# Fitting a minibinder to a SKP1-like protein

How can a small helical protein cover a surface where greasy and charged side chains lie side by side? This site on a SKP1-like protein from Pentapetalae mixes methionines and aromatic rings, which favor burial, with arginines and carboxylates, which need water or polar partners.

Target sequence: MSITTENNEKMITLMSSDGEEFVVEEAVAAQSQTIKHLIEDGCSTEGSIPLPNVTGRVLSEVIQYCKKHSSSDDKEEKELEAWDAEFVKAADDHVALTDLMMAANFLDIKGLLDLVAQTLANMITGKSPEEVRRMWNIKNDFTPEEAEKVRKENQWAFE

Starting binder: MSEAKREVLKKIKKYEKEAEKNLDNPRARVVYFVLIVGSVRLLPEKDQKELSVYYEDFLEKYL

Modelled complex:
Amino acid sequence: MSITTENNEKMITLMSSDGEEFVVEEAVAAQSQTIKHLIEDGCSTEGSIPLPNVTGRVLSEVIQYCKKHSSSDDKEEKELEAWDAEFVKAADDHVALTDLMMAANFLDIKGLLDLVAQTLANMITGKSPEEVRRMWNIKNDFTPEEAEKVRKENQWAFE
Amino acid sequence: MSEAKREVLKKIKKYEKEAEKNLDNPRARVVYFVLIVGSVRLLPEKDQKELSVYYEDFLEKYL
Repeated sequence: MSITTENNEKMITLMSSDGEEFVVEEAVAAQSQTIKHLIEDGCSTEGSIPLPNVTGRVLSEVIQYCKKHSSSDDKEEKELEAWDAEFVKAADDHVALTDLMMAANFLDIKGLLDLVAQTLANMITGKSPEEVRRMWNIKNDFTPEEAEKVRKENQWAFE
Repeated sequence: MSEAKREVLKKIKKYEKEAEKNLDNPRARVVYFVLIVGSVRLLPEKDQKELSVYYEDFLEKYL
């Protein structure tokens, strides 16, 4: 054997909040600054890296994004843009996009966060408050008195 | 009172402060709104109903 570098695949295991495990290349996972810092702290050598608040369903979508964006190192910008458009279109609704944005924010994946945030902003831009309420099924069931009671009961959290 | 509810209330306060700093950046304000909604959605249904007051307030003021 004339090749001398250790060439074990650098794979790590991520564990979702609901207990699903995902084996991914370290380089793919390192697109997340959160995961990158955990790897640098040595957490990947002792077992799976737990990711609280990210379900397996959402994590699989995050990994899919990261794999596509790690394998595209040429200037296929239009191809990536088209893939990104289909990726967010496949989410199909704002609830799924909200979950994805929450995960991208927690995991500190700038490209994914920017993509999903822009998509949601486009869906909301130009809509009235009533239209936005319908999108998120927001019902104003409170009288002004009831709303003020809630605010006072939780005032301790706001100082 | 759950620790999860307490943490979400703290996040709401934080995002309201950030939105106030970004009055000239509508995209940022949408991000903060969605982060509030997403955080509240993680709570039990009774807490979601109670805390809906805050994302309604955010919607009216910043969006």

All structures here are modelled, and every effect on binding comes from a calculation rather than an experiment. Each design is compared with the baseline, the best sequence so far. Residues numbered up to 63 belong to the binder, and all higher numbers to the target.

## 1. What does R27P do in helix 2?

Predicted binding is essentially unchanged, so the baseline stays. Arg27 rests against the target's Gln118, whereas proline only grazes Ala121 and Thr125. The arginine contact appears dispensable.

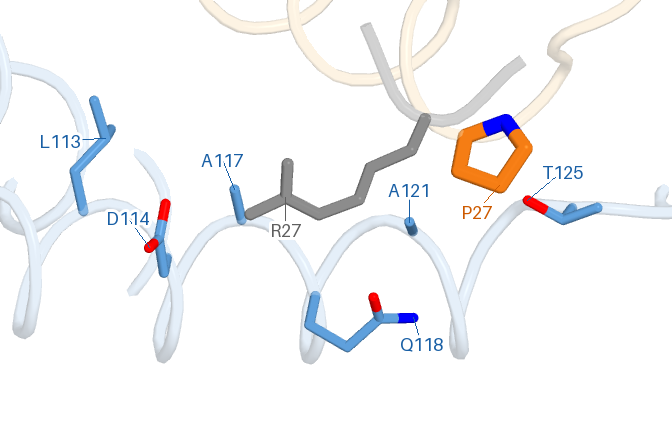
R27P near target Gln118, Ala121 and Thr125, with the old side chain gray, the new one orange and target residues blue. Only one of the repeated predictions is pictured each time, with dashes for its possible hydrogen bonds; some don't hold up in repeat predictions, and the text doesn't count them.

## 2. How does F33L fare?

It is expected to bind about as well, and is not kept. Phe33 in helix 2 lies against the target's Val132 and Trp136, which the smaller leucine scarcely reaches. Elsewhere, a new Arg27–Gln118 hydrogen bond may offset some lost packing.

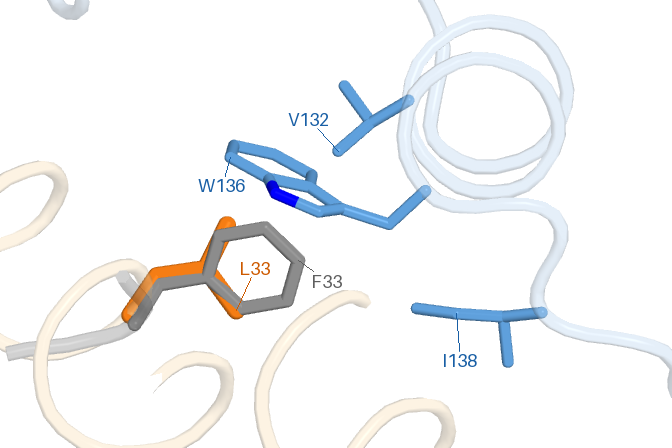
F33L beside target Val132, Trp136 and Ile138.

## 3. Does L35I make a difference?

Predicted binding holds steady, and Leu35 stays. Both isomers reach from helix 2 to the target's Met101, suggesting that either branching pattern suits this nonpolar contact.

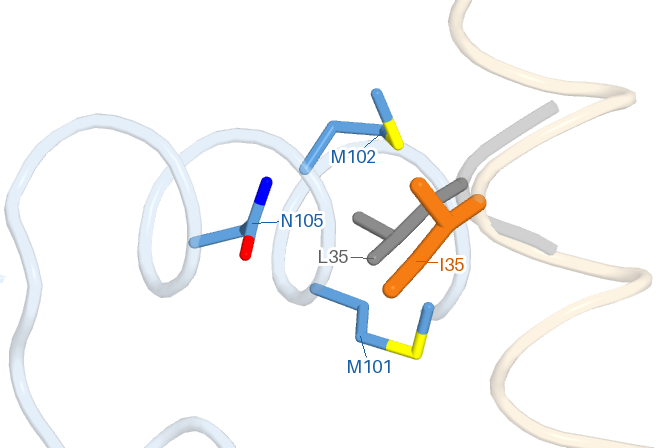
L35I with target Met101, Met102 and Asn105.

## 4. What follows from Y55E in helix 3?

This substitution is predicted to strengthen binding and joins the baseline. Glutamate touches the target's Ile138 as tyrosine did, so that contact does not explain the gain. Helix 2 may settle better, since Arg27, Val30 and Val31 now meet the target's Asp114, Leu120 and Met101, respectively.

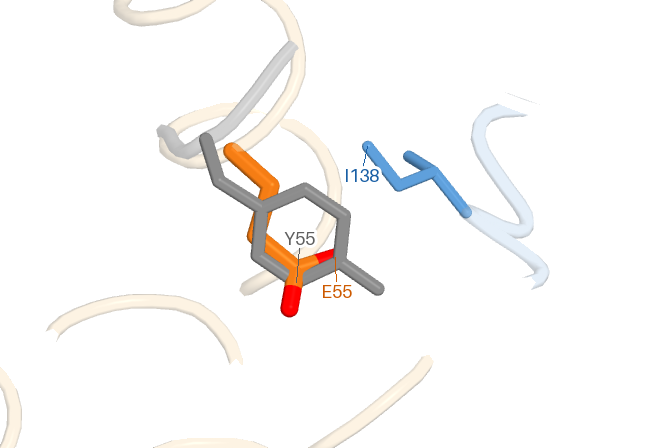
Y55E next to target Ile138.

## 5. How does K13A affect binding?

The design is expected to be a much stronger binder and becomes the baseline. Alanine keeps lysine's contact with the target's Phe158. Along helix 1, Ile12 and Glu16 now reach that ring and Lys10 meets Trp156, although some contacts go, including Leu9 with Phe158. Removing a long, charged side chain plausibly lets the helix fit these aromatics more closely.

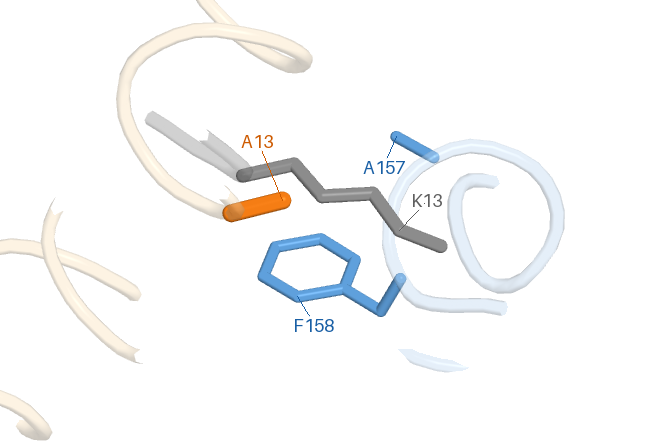
K13A beside target Ala157 and Phe158.

## 6. What happens with E56N?

Binding is predicted to strengthen, and Asn56 is carried forward. Glu56 in helix 3 forms a salt bridge with the target's Arg133 and touches Phe142. Asparagine instead hydrogen-bonds to Arg133, Asn140 and the Lys139 backbone. An amide both donates and accepts hydrogen bonds, which may suit this target loop. A new Arg41–Asp99 salt bridge could also contribute.

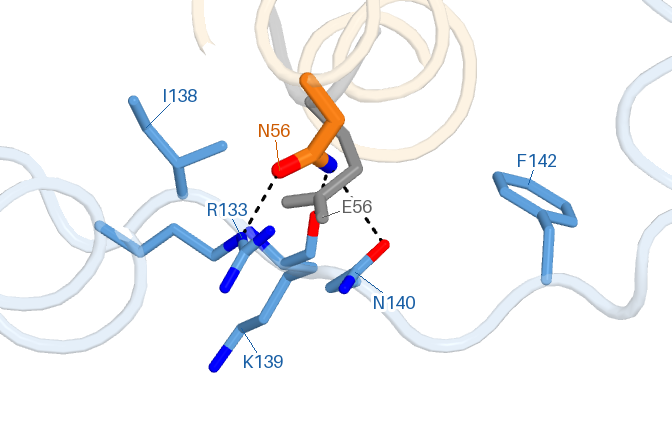
E56N among target Arg133, Lys139, Asn140 and Phe142.

## 7. What does L9K do in helix 1?

It is predicted to weaken binding sharply, so Leu9 stays. Leucine lies against the target's Asn154 and Trp156. Lysine hydrogen-bonds to Asn154 but loses the tryptophan, as do Met1 and Lys10. The polar bond apparently cannot replace nonpolar cover for the ring.

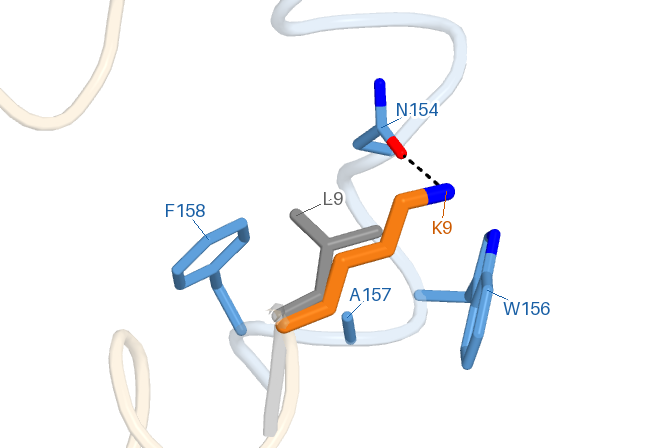
L9K near target Asn154, Trp156 and Phe158.

## 8. How does A13V/V31W/G38M fare?

This is expected to be a much weaker binder and is set aside. In helix 1, Val13 touches the target's Ala157 as well as Phe158. In helix 2, Trp31 trades Met101 for Asp114 and Ala117, while Met38 meets Thr98, Met101 and Trp136 where glycine made little contact.

All three side chains grow, and the Lys10–Trp156 and Ile12–Phe158 contacts disappear. Crowding is plausible, but no single substitution can be blamed.

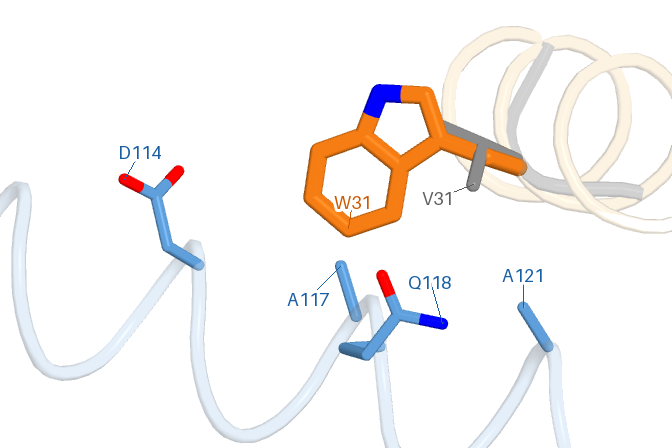
V31W near target Asp114 and Ala117, with the old binder superimposed on the new pose.

## 9. What is the effect of E55F?

Binding is predicted to weaken greatly, and Glu55 remains. Phenylalanine still touches the target's Ile138, but nearby Ser52 and Asn56 lose hydrogen bonds to the Lys139 backbone and Asn140, respectively. Since tyrosine also trails glutamate, an aromatic ring may fit poorly beside this loop.

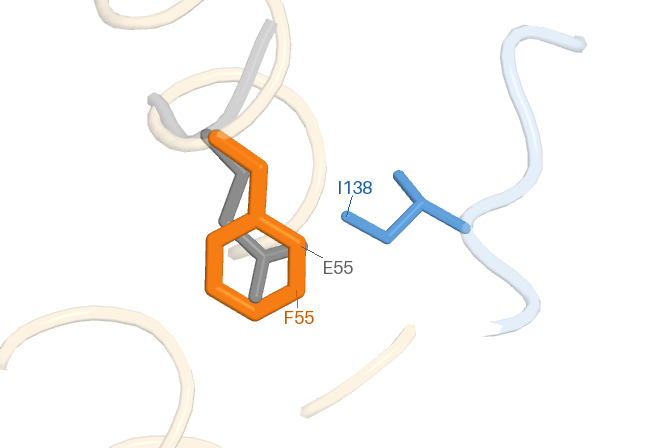
E55F beside target Ile138.

## 10. Does K10Q matter?

Little change in binding is predicted, and Lys10 stays. Lysine reaches from helix 1 to the target's Trp156, while glutamine only brushes Trp156 and Ala157. This contact seems less important than that of Leu9.

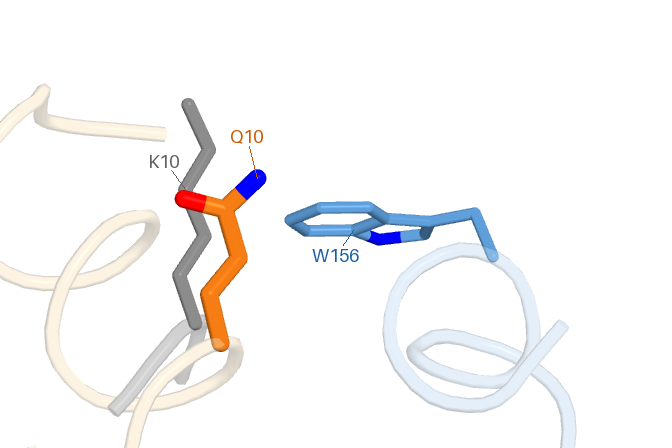
K10Q next to target Trp156.

## 11. What does E60D do in helix 3?

The design is expected to be a comparable binder and is not adopted. Glu60 has no consistent partner in this baseline, whereas aspartate forms a salt bridge with the target's Arg133. The cost of drawing charges away from water may cancel the benefit.

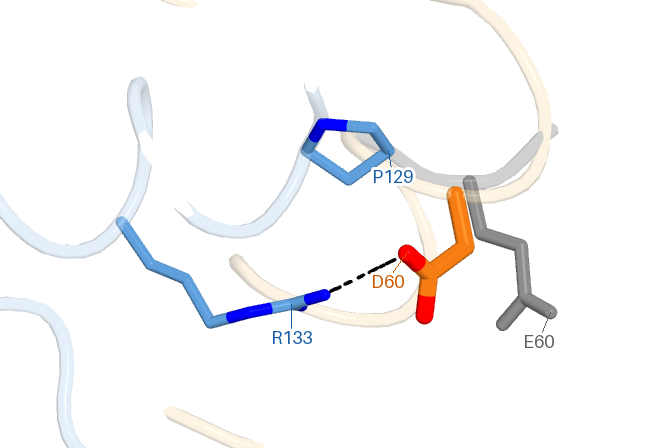
E60D with target Pro129 and Arg133.

## 12. What comes of P26F/R27P/V31A?

Together, these helix 2 substitutions are predicted to strengthen binding, and all enter the baseline. Phe26 covers the target's Ala121 and Ile124, where proline had no lasting contact. Pro27 gives up arginine's salt bridge and hydrogen bond with Asp114 but touches Gln118 and Ala121. Ala31 retains Met101.

Added nonpolar contact is a plausible cause. R27P alone was neutral on an earlier baseline, but the individual contributions here are unresolved.

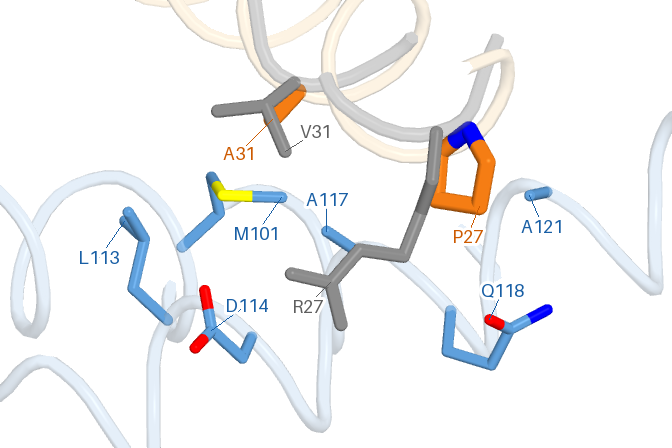
R27P/V31A near target Met101, Asp114, Gln118 and Ala121.

## 13. How does L59E affect binding?

The prediction hardly moves, so Leu59 stays in helix 3. Glutamate keeps leucine's contacts with the target's Pro129 and Val132 and adds a salt bridge to Arg133. Asn56 and Glu60 lose their bonds to that arginine, suggesting a mere exchange of partners.

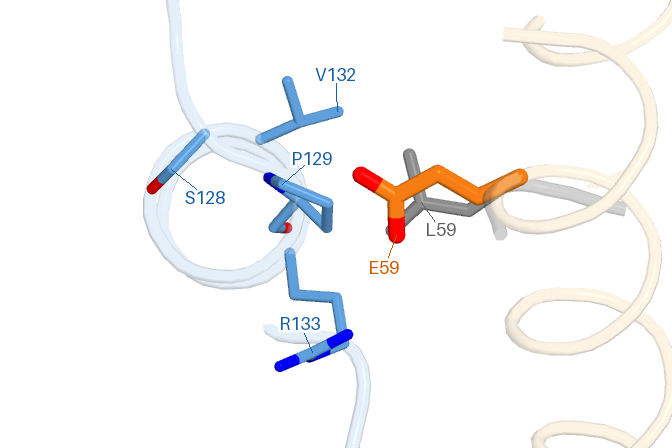
L59E beside target Pro129, Val132 and Arg133.

## 14. What happens with S52V?

Similar binding is expected, and Ser52 remains. Serine in helix 3 touches the target's Lys139, and valine adds Ile138. The extra nonpolar contact with this loop brings no evident benefit.

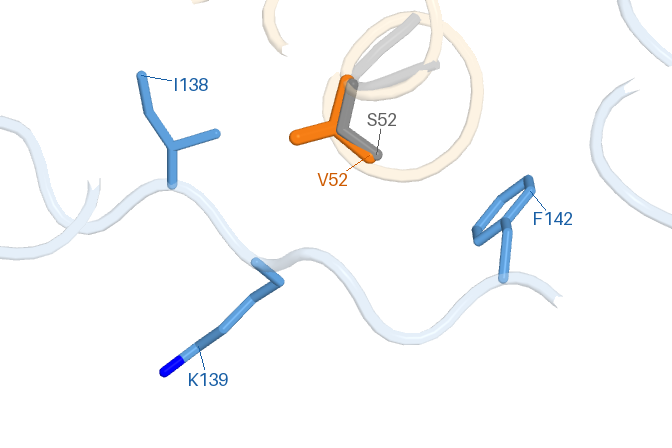
S52V with target Ile138, Lys139 and Phe142.

## 15. What does A31R do?

It leaves predicted binding about level and is not kept. Arginine preserves alanine's contact with the target's Met101 and extends to Leu113. This helix 2 position apparently has room for a long, flexible side chain.

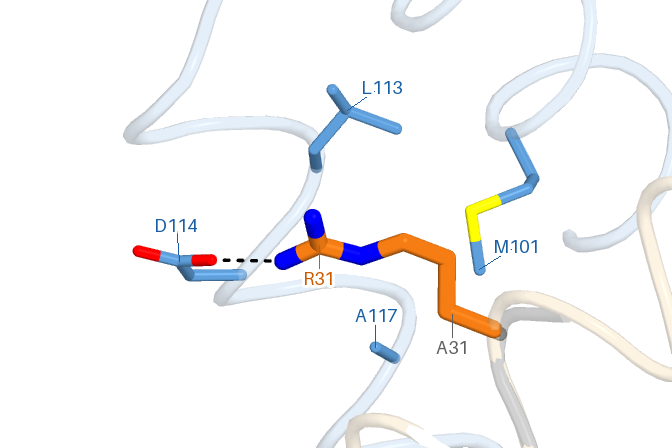
A31R near target Met101 and Leu113.

## 16. Does V53I make a difference?

No appreciable change in binding is predicted, so Val53 stays. Both side chains sit between helix 3 and the target's Phe142, Ala147, Val150 and Arg151. Isoleucine's extra carbon finds no new partner.

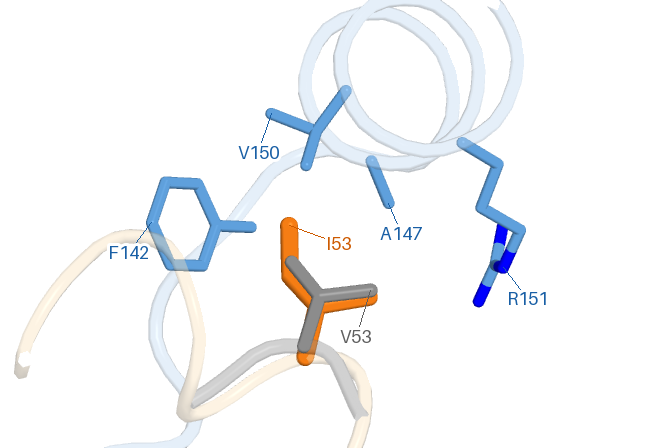
V53I among target Phe142, Ala147, Val150 and Arg151.

## 17. How does Y54A fare?

It is expected to bind about equally well, and the baseline stands. Tyr54 in helix 3 lies against the target's Val150, Arg151 and Phe158 and hydrogen-bonds to Asn154 and the Val150 backbone. Alanine loses all of this, so the contacts do not explain the result.

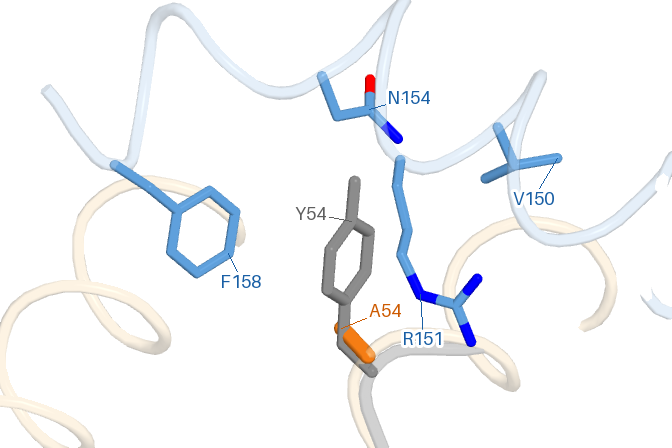
Y54A with target Val150, Arg151, Asn154 and Phe158.

## 18. What follows from V37F?

Predicted binding is much the same, and Val37 stays in helix 2. Phenylalanine adds the target's Thr98 and Ile138 to valine's Trp136 contact. Losing the Leu9–Trp156 and Ser52–Lys139 contacts may offset that gain.

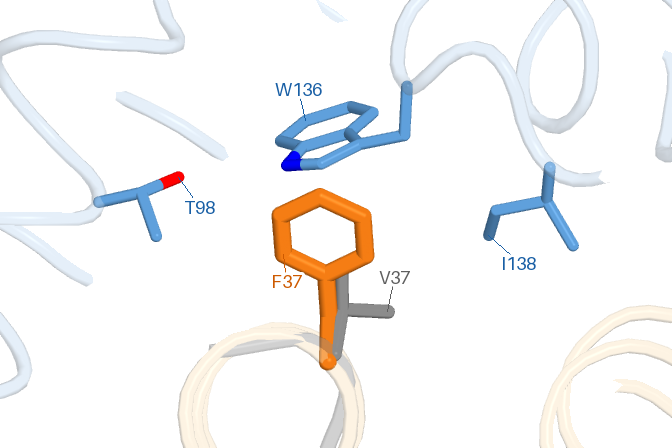
V37F beside target Thr98, Trp136 and Ile138.

## 19. What is the effect of E16W/K17N/L35W?

The combination is predicted to weaken binding and is dropped. In helix 1, Trp16 touches the target's Phe158 as glutamate did, and Asn17 loses lysine's faint contact with Glu159. In helix 2, Trp35 keeps Met101 and Asn105 but exchanges Met102 for Leu113. Tyr54 also loses its hydrogen bond to Asn154. The large rings may disturb the fit, though no substitution is tested alone.

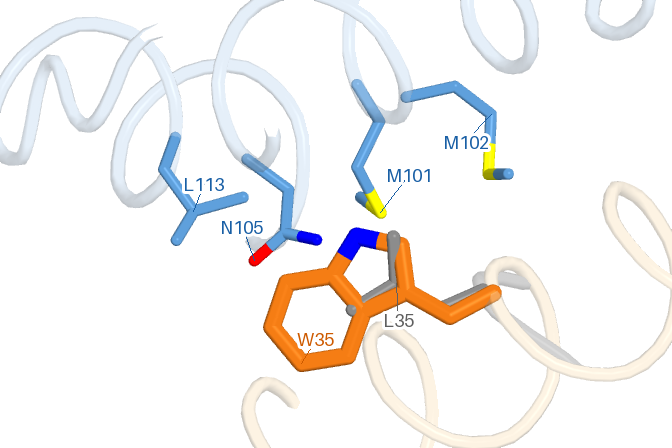
L35W near target Met101, Met102, Asn105 and Leu113.

## Which design comes out best?

Design 12, carrying K13A/P26F/R27P/V31A/Y55E/E56N, is expected to be a much stronger binder than the start, and its interface is predicted with confidence.

Final sequence: MSEAKREVLKKIAKYEKEAEKNLDNFPARVAYFVLIVGSVRLLPEKDQKELSVYENDFLEKYL

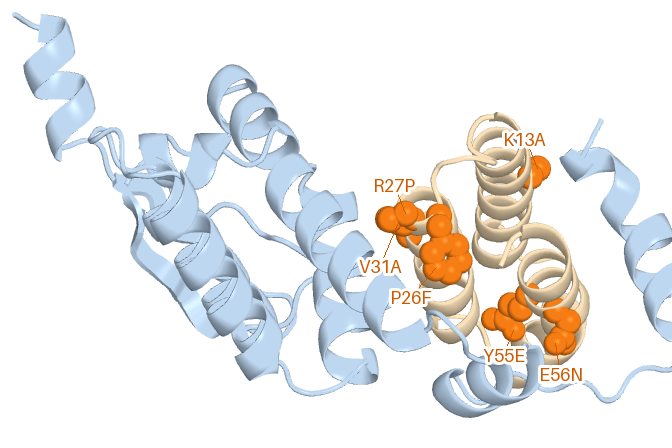
The final complex, with the target pale blue, the binder pale orange and side chains that differ from the start as orange spheres.

## What does this target want from a binder?

In helix 1, the predictions favor nonpolar Leu9 and small Ala13 against the target's Trp156 and Phe158. In helix 2, they favor Phe26, Pro27 and Ala31 as a set, within a nonpolar face where Val30, Phe33, Val34, Leu35 and Val37 help cover the target's Met101, Ala121, Ile124 and Trp136. In helix 3, they favor polar Glu55 and hydrogen-bonding Asn56 beside the target's Ile138–Asn140 loop. Val53 adds packing, and Asp57 and Glu60 pair with the target's Arg151 and Arg133.

The predictions argue against lysine at binder positions 9 or 13, tyrosine or phenylalanine at 55, and the bulkier combinations A13V/V31W/G38M and E16W/K17N/L35W. An added contact or salt bridge alone often leaves predicted binding unchanged.